Fitting a Minibinder to Peptide Deformylase

The site on this actinomycete peptide deformylase posed a mixed chemical problem. Its loops presented bare backbone groups and acidic side chains alongside tryptophan and leucine, so a binder faced polar and greasy surfaces in close quarters. All structures and outcomes described here were predicted by computation, and none came from an experiment.

Target sequence: MLSAHRAGMRRRAQRRRARDELGRERSCEDAPMAYRDIRIIGDPVLRTQCEWITDIDESVKALVEDLLETVDEDGRAGLAANQIGVGMRAFSWNIDDRIGYILNPRIDELNFEEYQDGEEGCLSVPGLWYPTKRAWYARAVGTDLDGKEVIVEGEELMGRCIQHECDHLEGRLYIDRLDRKNRVMAMKELRAQGL

Starting sequence of the 84-residue binder: MDEREIERIREVLRDLIENDNEEELEDLIEDLAESGYSKREMRRAFEEEFRNLASEYYDPDDERVLERIQAAKPIVFIMIVGPI

Predicted starting complex, target first:
């Protein structure tokens, strides 16, 4: 049951890694949707505010396809557009077996009277996990590809994800939010990796 | 979570940190799931035990054990939740 499900998940991840390696320079030729390489801390795109989307054209549709394909892997819960090199305000998520996206997300509700301080990790800050303080609940409003209003909200992991991805779109990484002791340790780990 | 499972988490994490032994981790996570614990409950339990081990191993003159604790976290959390 869980073992069979986990085995299927590992086969999927192995297929995606192999496909990514084989088709990196040829992604459009090998599949209608393509994995994108994840940009790593040090890349300027991760520190630049993303642009608001004012026209939902073919490039925005292609971005959403890339975000959905790239987040569709076991062990990936969220992905902001600048993490795949596109400076537009969009993110995708993959939580509780549901995958979705949102354009132009804007957090309109955040409740810091209830918070969480569990471990947070980021695809763009590989190998680091630190307790990170976030509101327990977050709500973001944006649009879908048809221009219709979308609300993405939740508690705990979903709330953490919304806040994390919206930070990315402002050019911020979760390590910016660590307390002083953990920030010092995180910077040491990054220097040790050459980052 | 039951105290017996917490003690097993601690023992498995200690072995991972001290001996780089990953072999029991997957079985432990599978056993916890079969016992009915959610991924959220497992995540919280591992987070708490990592905090407990960091406090136990604290040495202001030697950060090497804390560095091993940090290196163990991605091994564990990729199996439960993954980065966001």
């Amino acid at each position: 049951m869980l073992s069979a499900h986990r085995a299927g998940m590992r086969r999927r991840a192995q297929r995606r890694r192999a496909r990514d390696e084989l088709g990196r320079e040829r992604s459009c030729e090998d599949a209608p949707m393509a994995y994108r390489d994840i940009r790593i801390i040090g890349d300027p795109v991760l520190r630049t505010q993303c642009e608001w989307i004012t026209d939902i054209d073919e490039s925005v549709k292609a971005l959403v396809e890339d975000l959905l394909e790239t987040v569709d892997e076991d062990g990936r819960a969220g992905l902001a557009a600048n993490q795949i090199g596109v400076g537009m305000r969009a993110f995708s998520w993959n939580i509780d077996d549901r995958i979705g996206y949102i354009l132009n997300p804007r957090i309109d509700e955040l409740n810091f009277e209830e918070y969480q301080d569990g471990e947070e990790g980021c695809l763009s800050v590989p190998g680091l996990w630190y307790p990170t303080k976030r509101a327990w609940y977050a709500r973001a409003v944006g649009t879908d590809l048809d221009g219709k209003e979308v609300i993405v909200e939740g508690e705990e992991l979903m709330g953490r994800c919304i806040q994390h991805e919206c930070d990315h779109l402002e050019g911020r990484l979760y390590i910016d939010r660590l307390d002083r002791k953990n920030r010092v340790m995180a910077m040491k780990e990054l220097r040790a990796q050459g980052l | 979570m039951d105290e017996r499972e917490i003690e097993r988490i601690r023992e498995v994490l200690r072995d991972l940190i001290e001996n780089d032994n990953e072999e029991e981790l997957e079985d432990l996570i599978e056993d916890l799931a079969e016992s009915g614990y959610s991924k959220r409950e497992m995540r919280r339990a591992f987070e708490e035990e990592f905090r407990n081990l960091a406090s136990e191993y604290y040495d202001p003159d030697d950060e090497r054990v804390l560095e091993r604790i940090q290196a163990a976290k991605p091994i564990v959390f990729i199996m439960i939740v993954g980065p966001i």

In the starting model, the binder's third helix met the target around E119 and E156, its fourth helix lay across target W129, and its tail formed backbone hydrogen bonds with target A77 and G121. Each step altered the reference, meaning the best design so far, and was judged against it.

The first step combined L16F, E63P and P83L. Binder L16 had no stable target contact, E63 formed a salt bridge with target K188, and P83 rested against target G121, C122, L123 and W129. The variant was far inferior by the score. It could not be placed reliably on the target. Proline may have disturbed the fourth helix, or leucine may have crowded the tail, but the effects could not be separated.

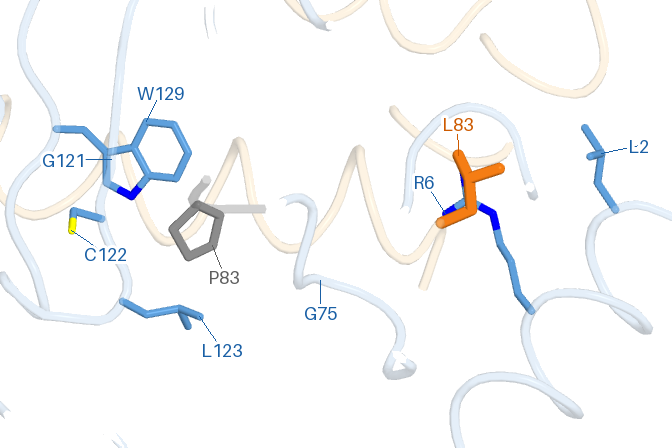
P83L overlaid on the earlier pose, with the old side chain gray, the new one orange, and target residues including L123 and W129 blue. In every panel, a dashed line is a polar contact in that particular model; some don't hold up in repeat predictions, and the text doesn't count them.

The second step made R40Y, replacing an arginine that lay against target E156. The modelled interface deteriorated sharply. Tyrosine touched target W136 as well as E156, while binder Q70 lost contact with target E189. Removing a positive charge beside a glutamate may have cost more than the aromatic contact returned.

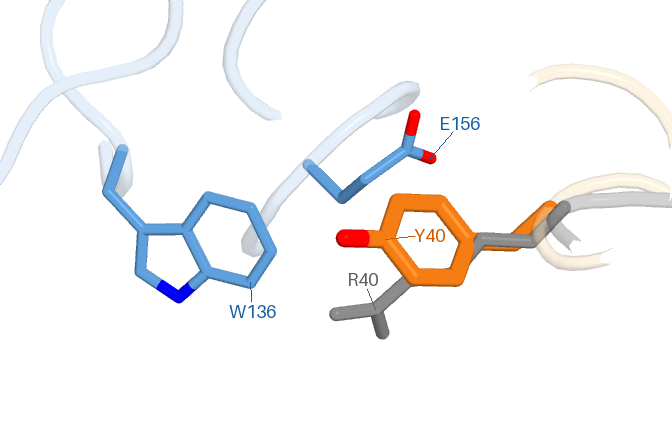
R40Y beside target W136 and E156.

The third step joined R40Y with Y58E and I84L. Binder R40 touched target E156, Y58 had no lasting partner, and I84 sat among target A77, E120, R160 and H164. The combination was expected to help, and all three substitutions passed into a new reference. L84 exchanged target E120 for C161, and its backbone gained hydrogen bonds to target Q83 and H164. Y40 again reached target W136, binder D61 paired with target K181, and binder R43 came near the like charge of target R160. Since R40Y had fared badly alone and E58 made no stable contact, a better-seated terminal residue was the likeliest explanation, although I84L was not isolated.

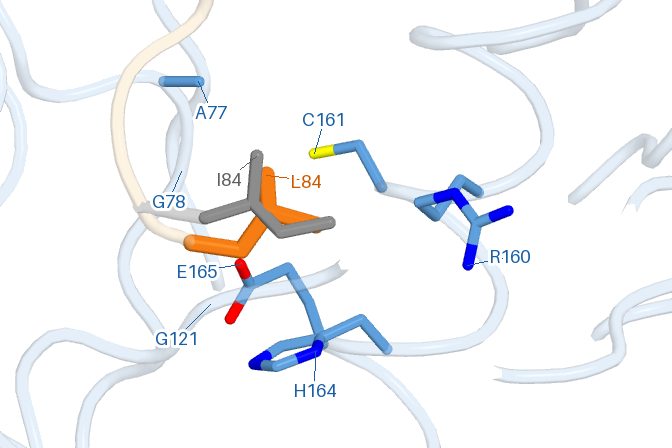
I84L among target A77, G121, R160, C161 and H164.

The fourth step introduced G82E at a tail glycine that only grazed target G75, A77 and W129. By the score, the result was much inferior. Glutamate pressed against target G75 and A77 without finding a salt bridge, and binder Q70 lost target M185. The tail probably needed glycine's flexibility or could not accommodate an unpaired charge there.

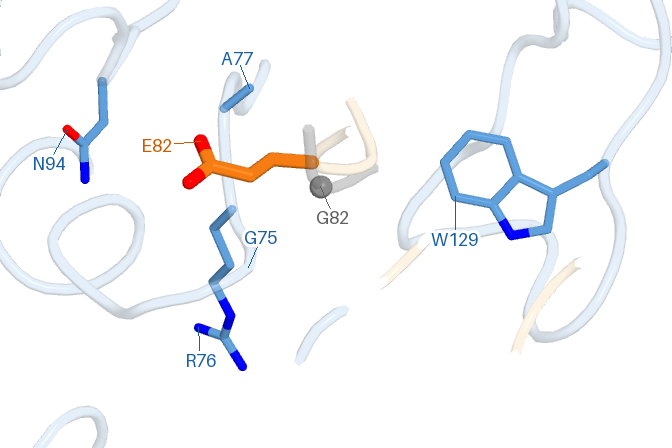
G82E near target G75, R76, A77 and W129.

The fifth step made P83A. The proline contacted target G121, C122, L123 and W129, and its backbone bonded to target A77. The modelled interface improved, and this design became the reference. Of those packing partners alanine kept only L123, but it formed backbone hydrogen bonds with both target G75 and A77, and binder I78 gained contact with target W129. Unlike proline, alanine has an amide hydrogen to donate, and better backbone pairing plausibly outweighed the lost contacts, which included the salt bridge from binder D61.

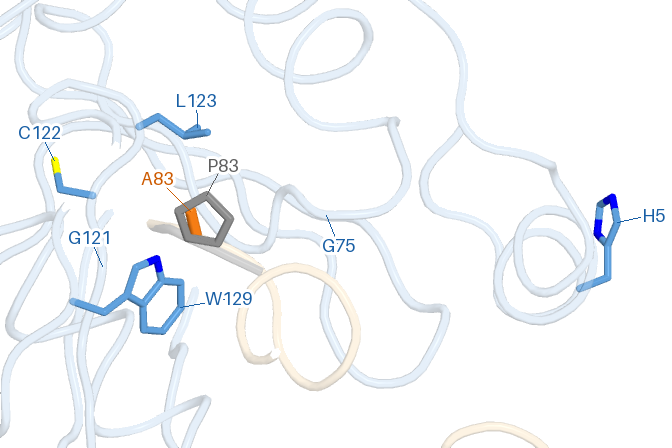
P83A with target G75, C122, L123 and W129.

The sixth step combined R14E, R43Y and A83P. Binder R14 had no persistent contact, R43 formed a salt bridge with target E156, and A83 bonded to target G75 and A77. Together they were expected to hurt greatly. The binder shifted, Y43 met target E119, and proline regained its former packing but lost the bond to target G75. Reversing the previous substitution probably contributed, though it did not act alone.

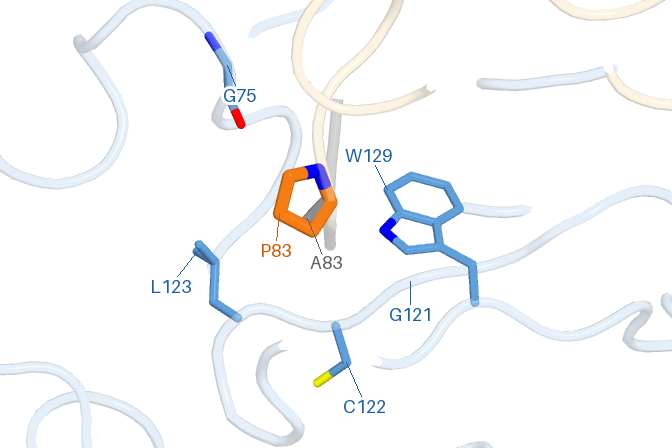
A83P with target G75, C122, L123 and W129.

The seventh step tested R43Y by itself, removing the arginine that paired with target E156 and lay near target R160. The score was essentially unchanged, and the reference kept R43. Tyrosine settled against target G118 and E119 and bonded to the E119 backbone. These contacts, with relief from charge repulsion, may have offset the lost salt bridge. R43Y alone therefore did not account for the preceding decline.

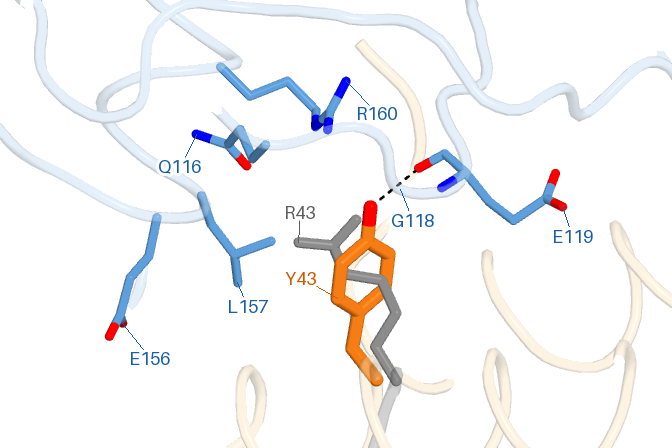
R43Y among target G118, E119, E156 and R160.

The eighth step brought together R43H, K73N and A83L. Binder R43 and K73 formed salt bridges with target E156 and E119, respectively, while A83 touched target L123. The modelled interface deteriorated severely, and no dependable bound arrangement emerged. Lost charge pairing and added bulk in the tail were both possible causes.

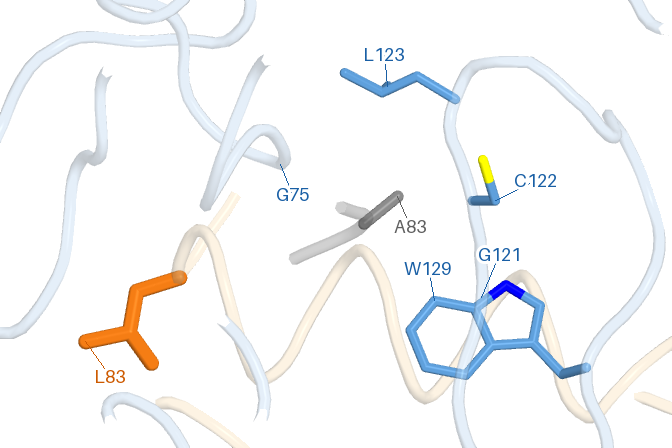
A83L overlaid on the earlier pose, near target G75, L123 and W129.

The ninth step made R43E, F77S and A83V. Binder R43 paired with target E156, F77 lay on target E119 and W129, and A83 met target L123. This variant was far inferior by the score, and its position on the target was uncertain. Glutamate might have repelled target E156, serine removed an aromatic surface, and branched valine might have strained the tail, but none could be singled out.

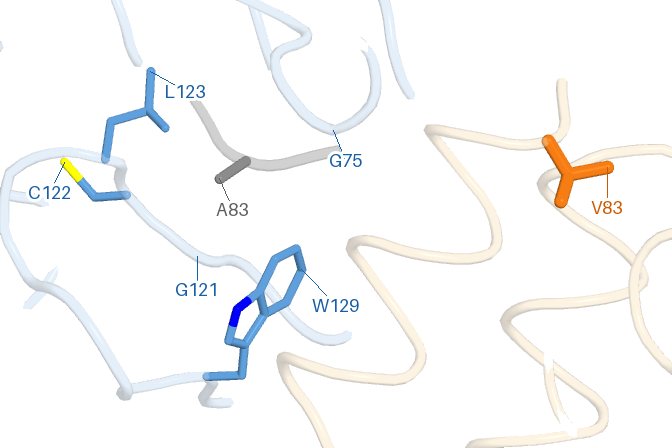
A83V overlaid on the earlier pose, near target G75, L123 and W129.

In the tenth step, K73L replaced the lysine that formed a salt bridge with target E119. The substitution was expected to hurt. Leucine only brushed target E119 and W129, and binder Q70 lost its hydrogen bond to the backbone of target W129. A shorter, uncharged side chain apparently could not stand in for lysine beside this carboxylate.

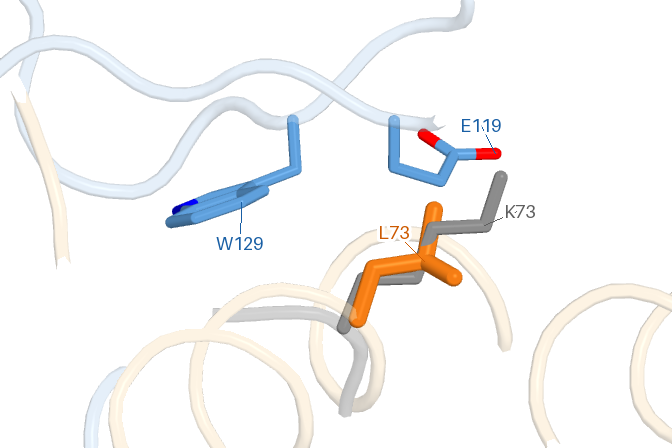
K73L beside target E119 and W129.

The eleventh step introduced L84K at the terminal leucine, which nestled among target A77, R160, C161 and H164. A large deterioration of the modelled interface followed. Lysine left that pocket for a salt bridge with target D74, the binder moved, and its V81 lost target W129 and L157. The pocket probably disfavored a positive charge close to target R160.

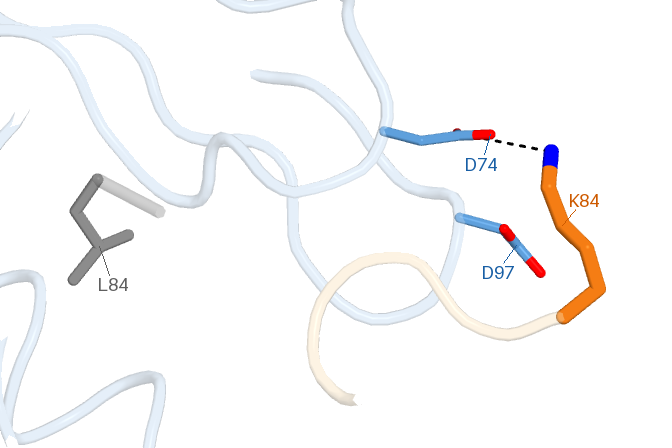
L84K near target D74 and D97, with the old binder overlaid on the new pose.

The twelfth step, Y40F, removed the hydroxyl from a ring that touched target W136 and E156. It was expected to make little difference, and Y40 was retained. Phenylalanine kept both contacts, suggesting that the hydroxyl contributed little.

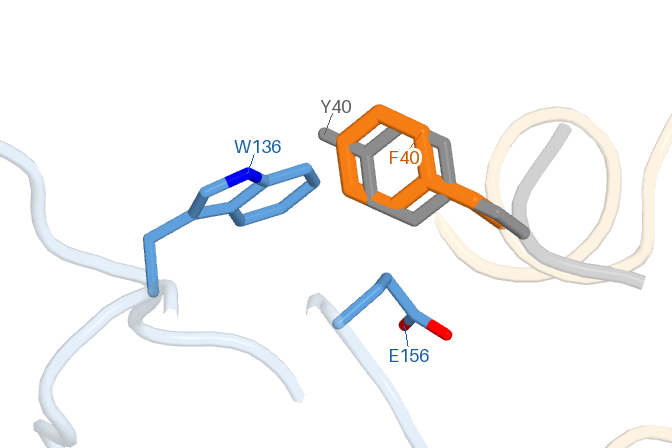
Y40F beside target W136 and E156.

The thirteenth step made P74L in the fourth helix, where proline fitted against target G127 and W129. The score placed the variant far below the reference. Leucine kept only W129, and binder Y40 lost target W136. The compact proline ring may have allowed a close approach that leucine obstructed.

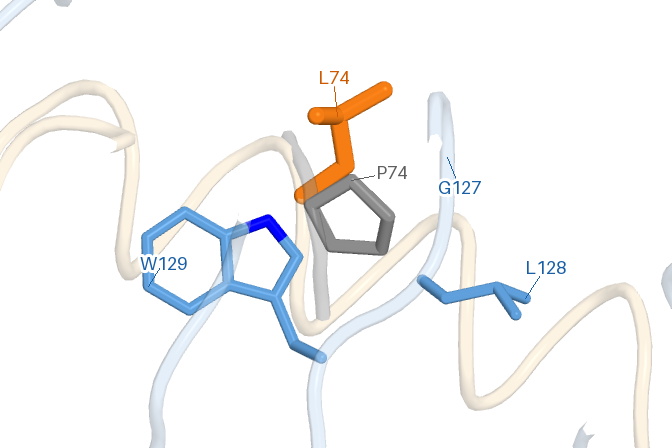
P74L against target G127, L128 and W129.

The fourteenth step, R44Q, replaced an arginine that formed a salt bridge with target D117. The modelled interface held about level, and the reference stood. Glutamine found no stable partner, while binder Q70 regained target M185. The salt bridge seemed dispensable, as charge pairs on protein surfaces often are.

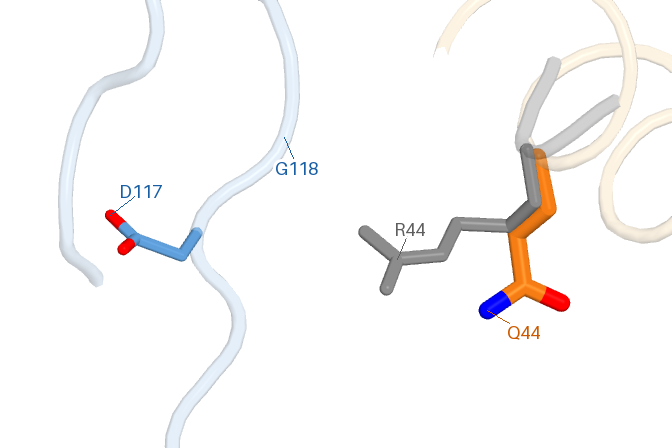
R44Q near target D117 and G118.

The fifteenth step combined K73I, I78Y and A83I. Binder K73 paired with target E119, I78 touched target G75 and W129, and A83 contacted target L123. The set was expected to hurt considerably. I73 lost the salt bridge and Y78 lost target W129, although I83 kept its backbone bonds and touched more of the target. Binder Q70 and P74 also lost target Y130 and G127, respectively. Extra packing in the tail apparently did not compensate for a loosened fourth helix.

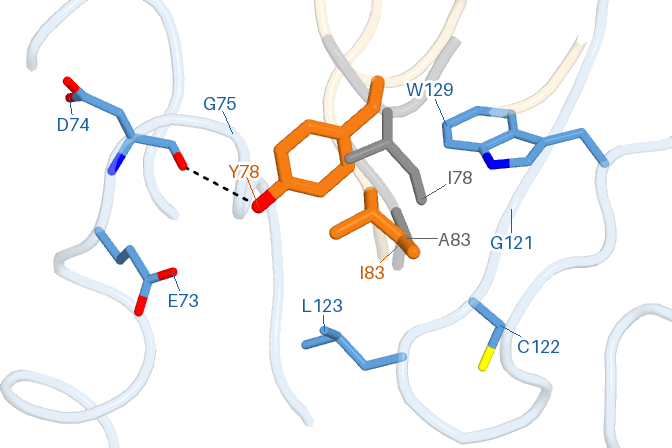
A83I and I78Y near target D74, G75, L123 and W129.

The best design was thus the reference from the fifth step, carrying R40Y, Y58E, P83A and I84L. It was far superior to the start by the score, and its interface was predicted with confidence.

Final sequence: MDEREIERIREVLRDLIENDNEEELEDLIEDLAESGYSKYEMRRAFEEEFRNLASEYEDPDDERVLERIQAAKPIVFIMIVGAL

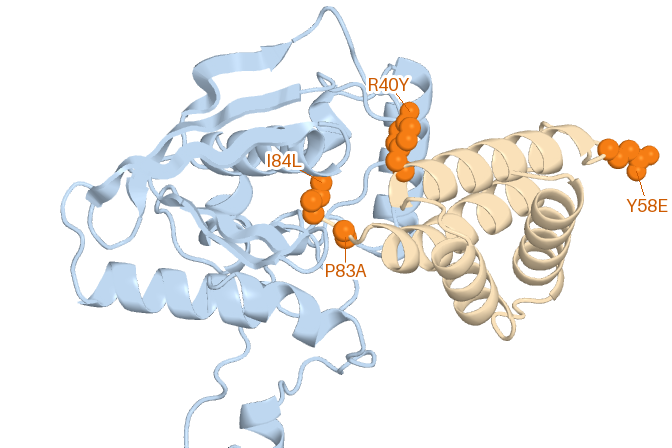
The final complex, with the target pale blue, the binder pale orange, and side chains differing from the start shown as orange spheres.

The predictions favored a binder tail that paired its backbone with the target's loops, using glycine at 82, alanine at 83 and leucine at 84. Charged replacements at 82 and 84 fared badly. So did every variant with leucine, valine or isoleucine at 83, although each carried other substitutions.

Along the binder's fourth helix, the models favored lysine at 73 for target E119 and compact proline at 74, and leucine suited neither position. Binder Q70, F77, I78 and V81 surrounded target W129, though none was tested alone. On the third helix, either tyrosine or phenylalanine served at 40 once the other substitutions were present, and the salt bridges from 43 and 44 could each be given up. The changes to avoid were chiefly those that displaced the tail, removed the charge pairing with target E119, or loosened the helix around target W129.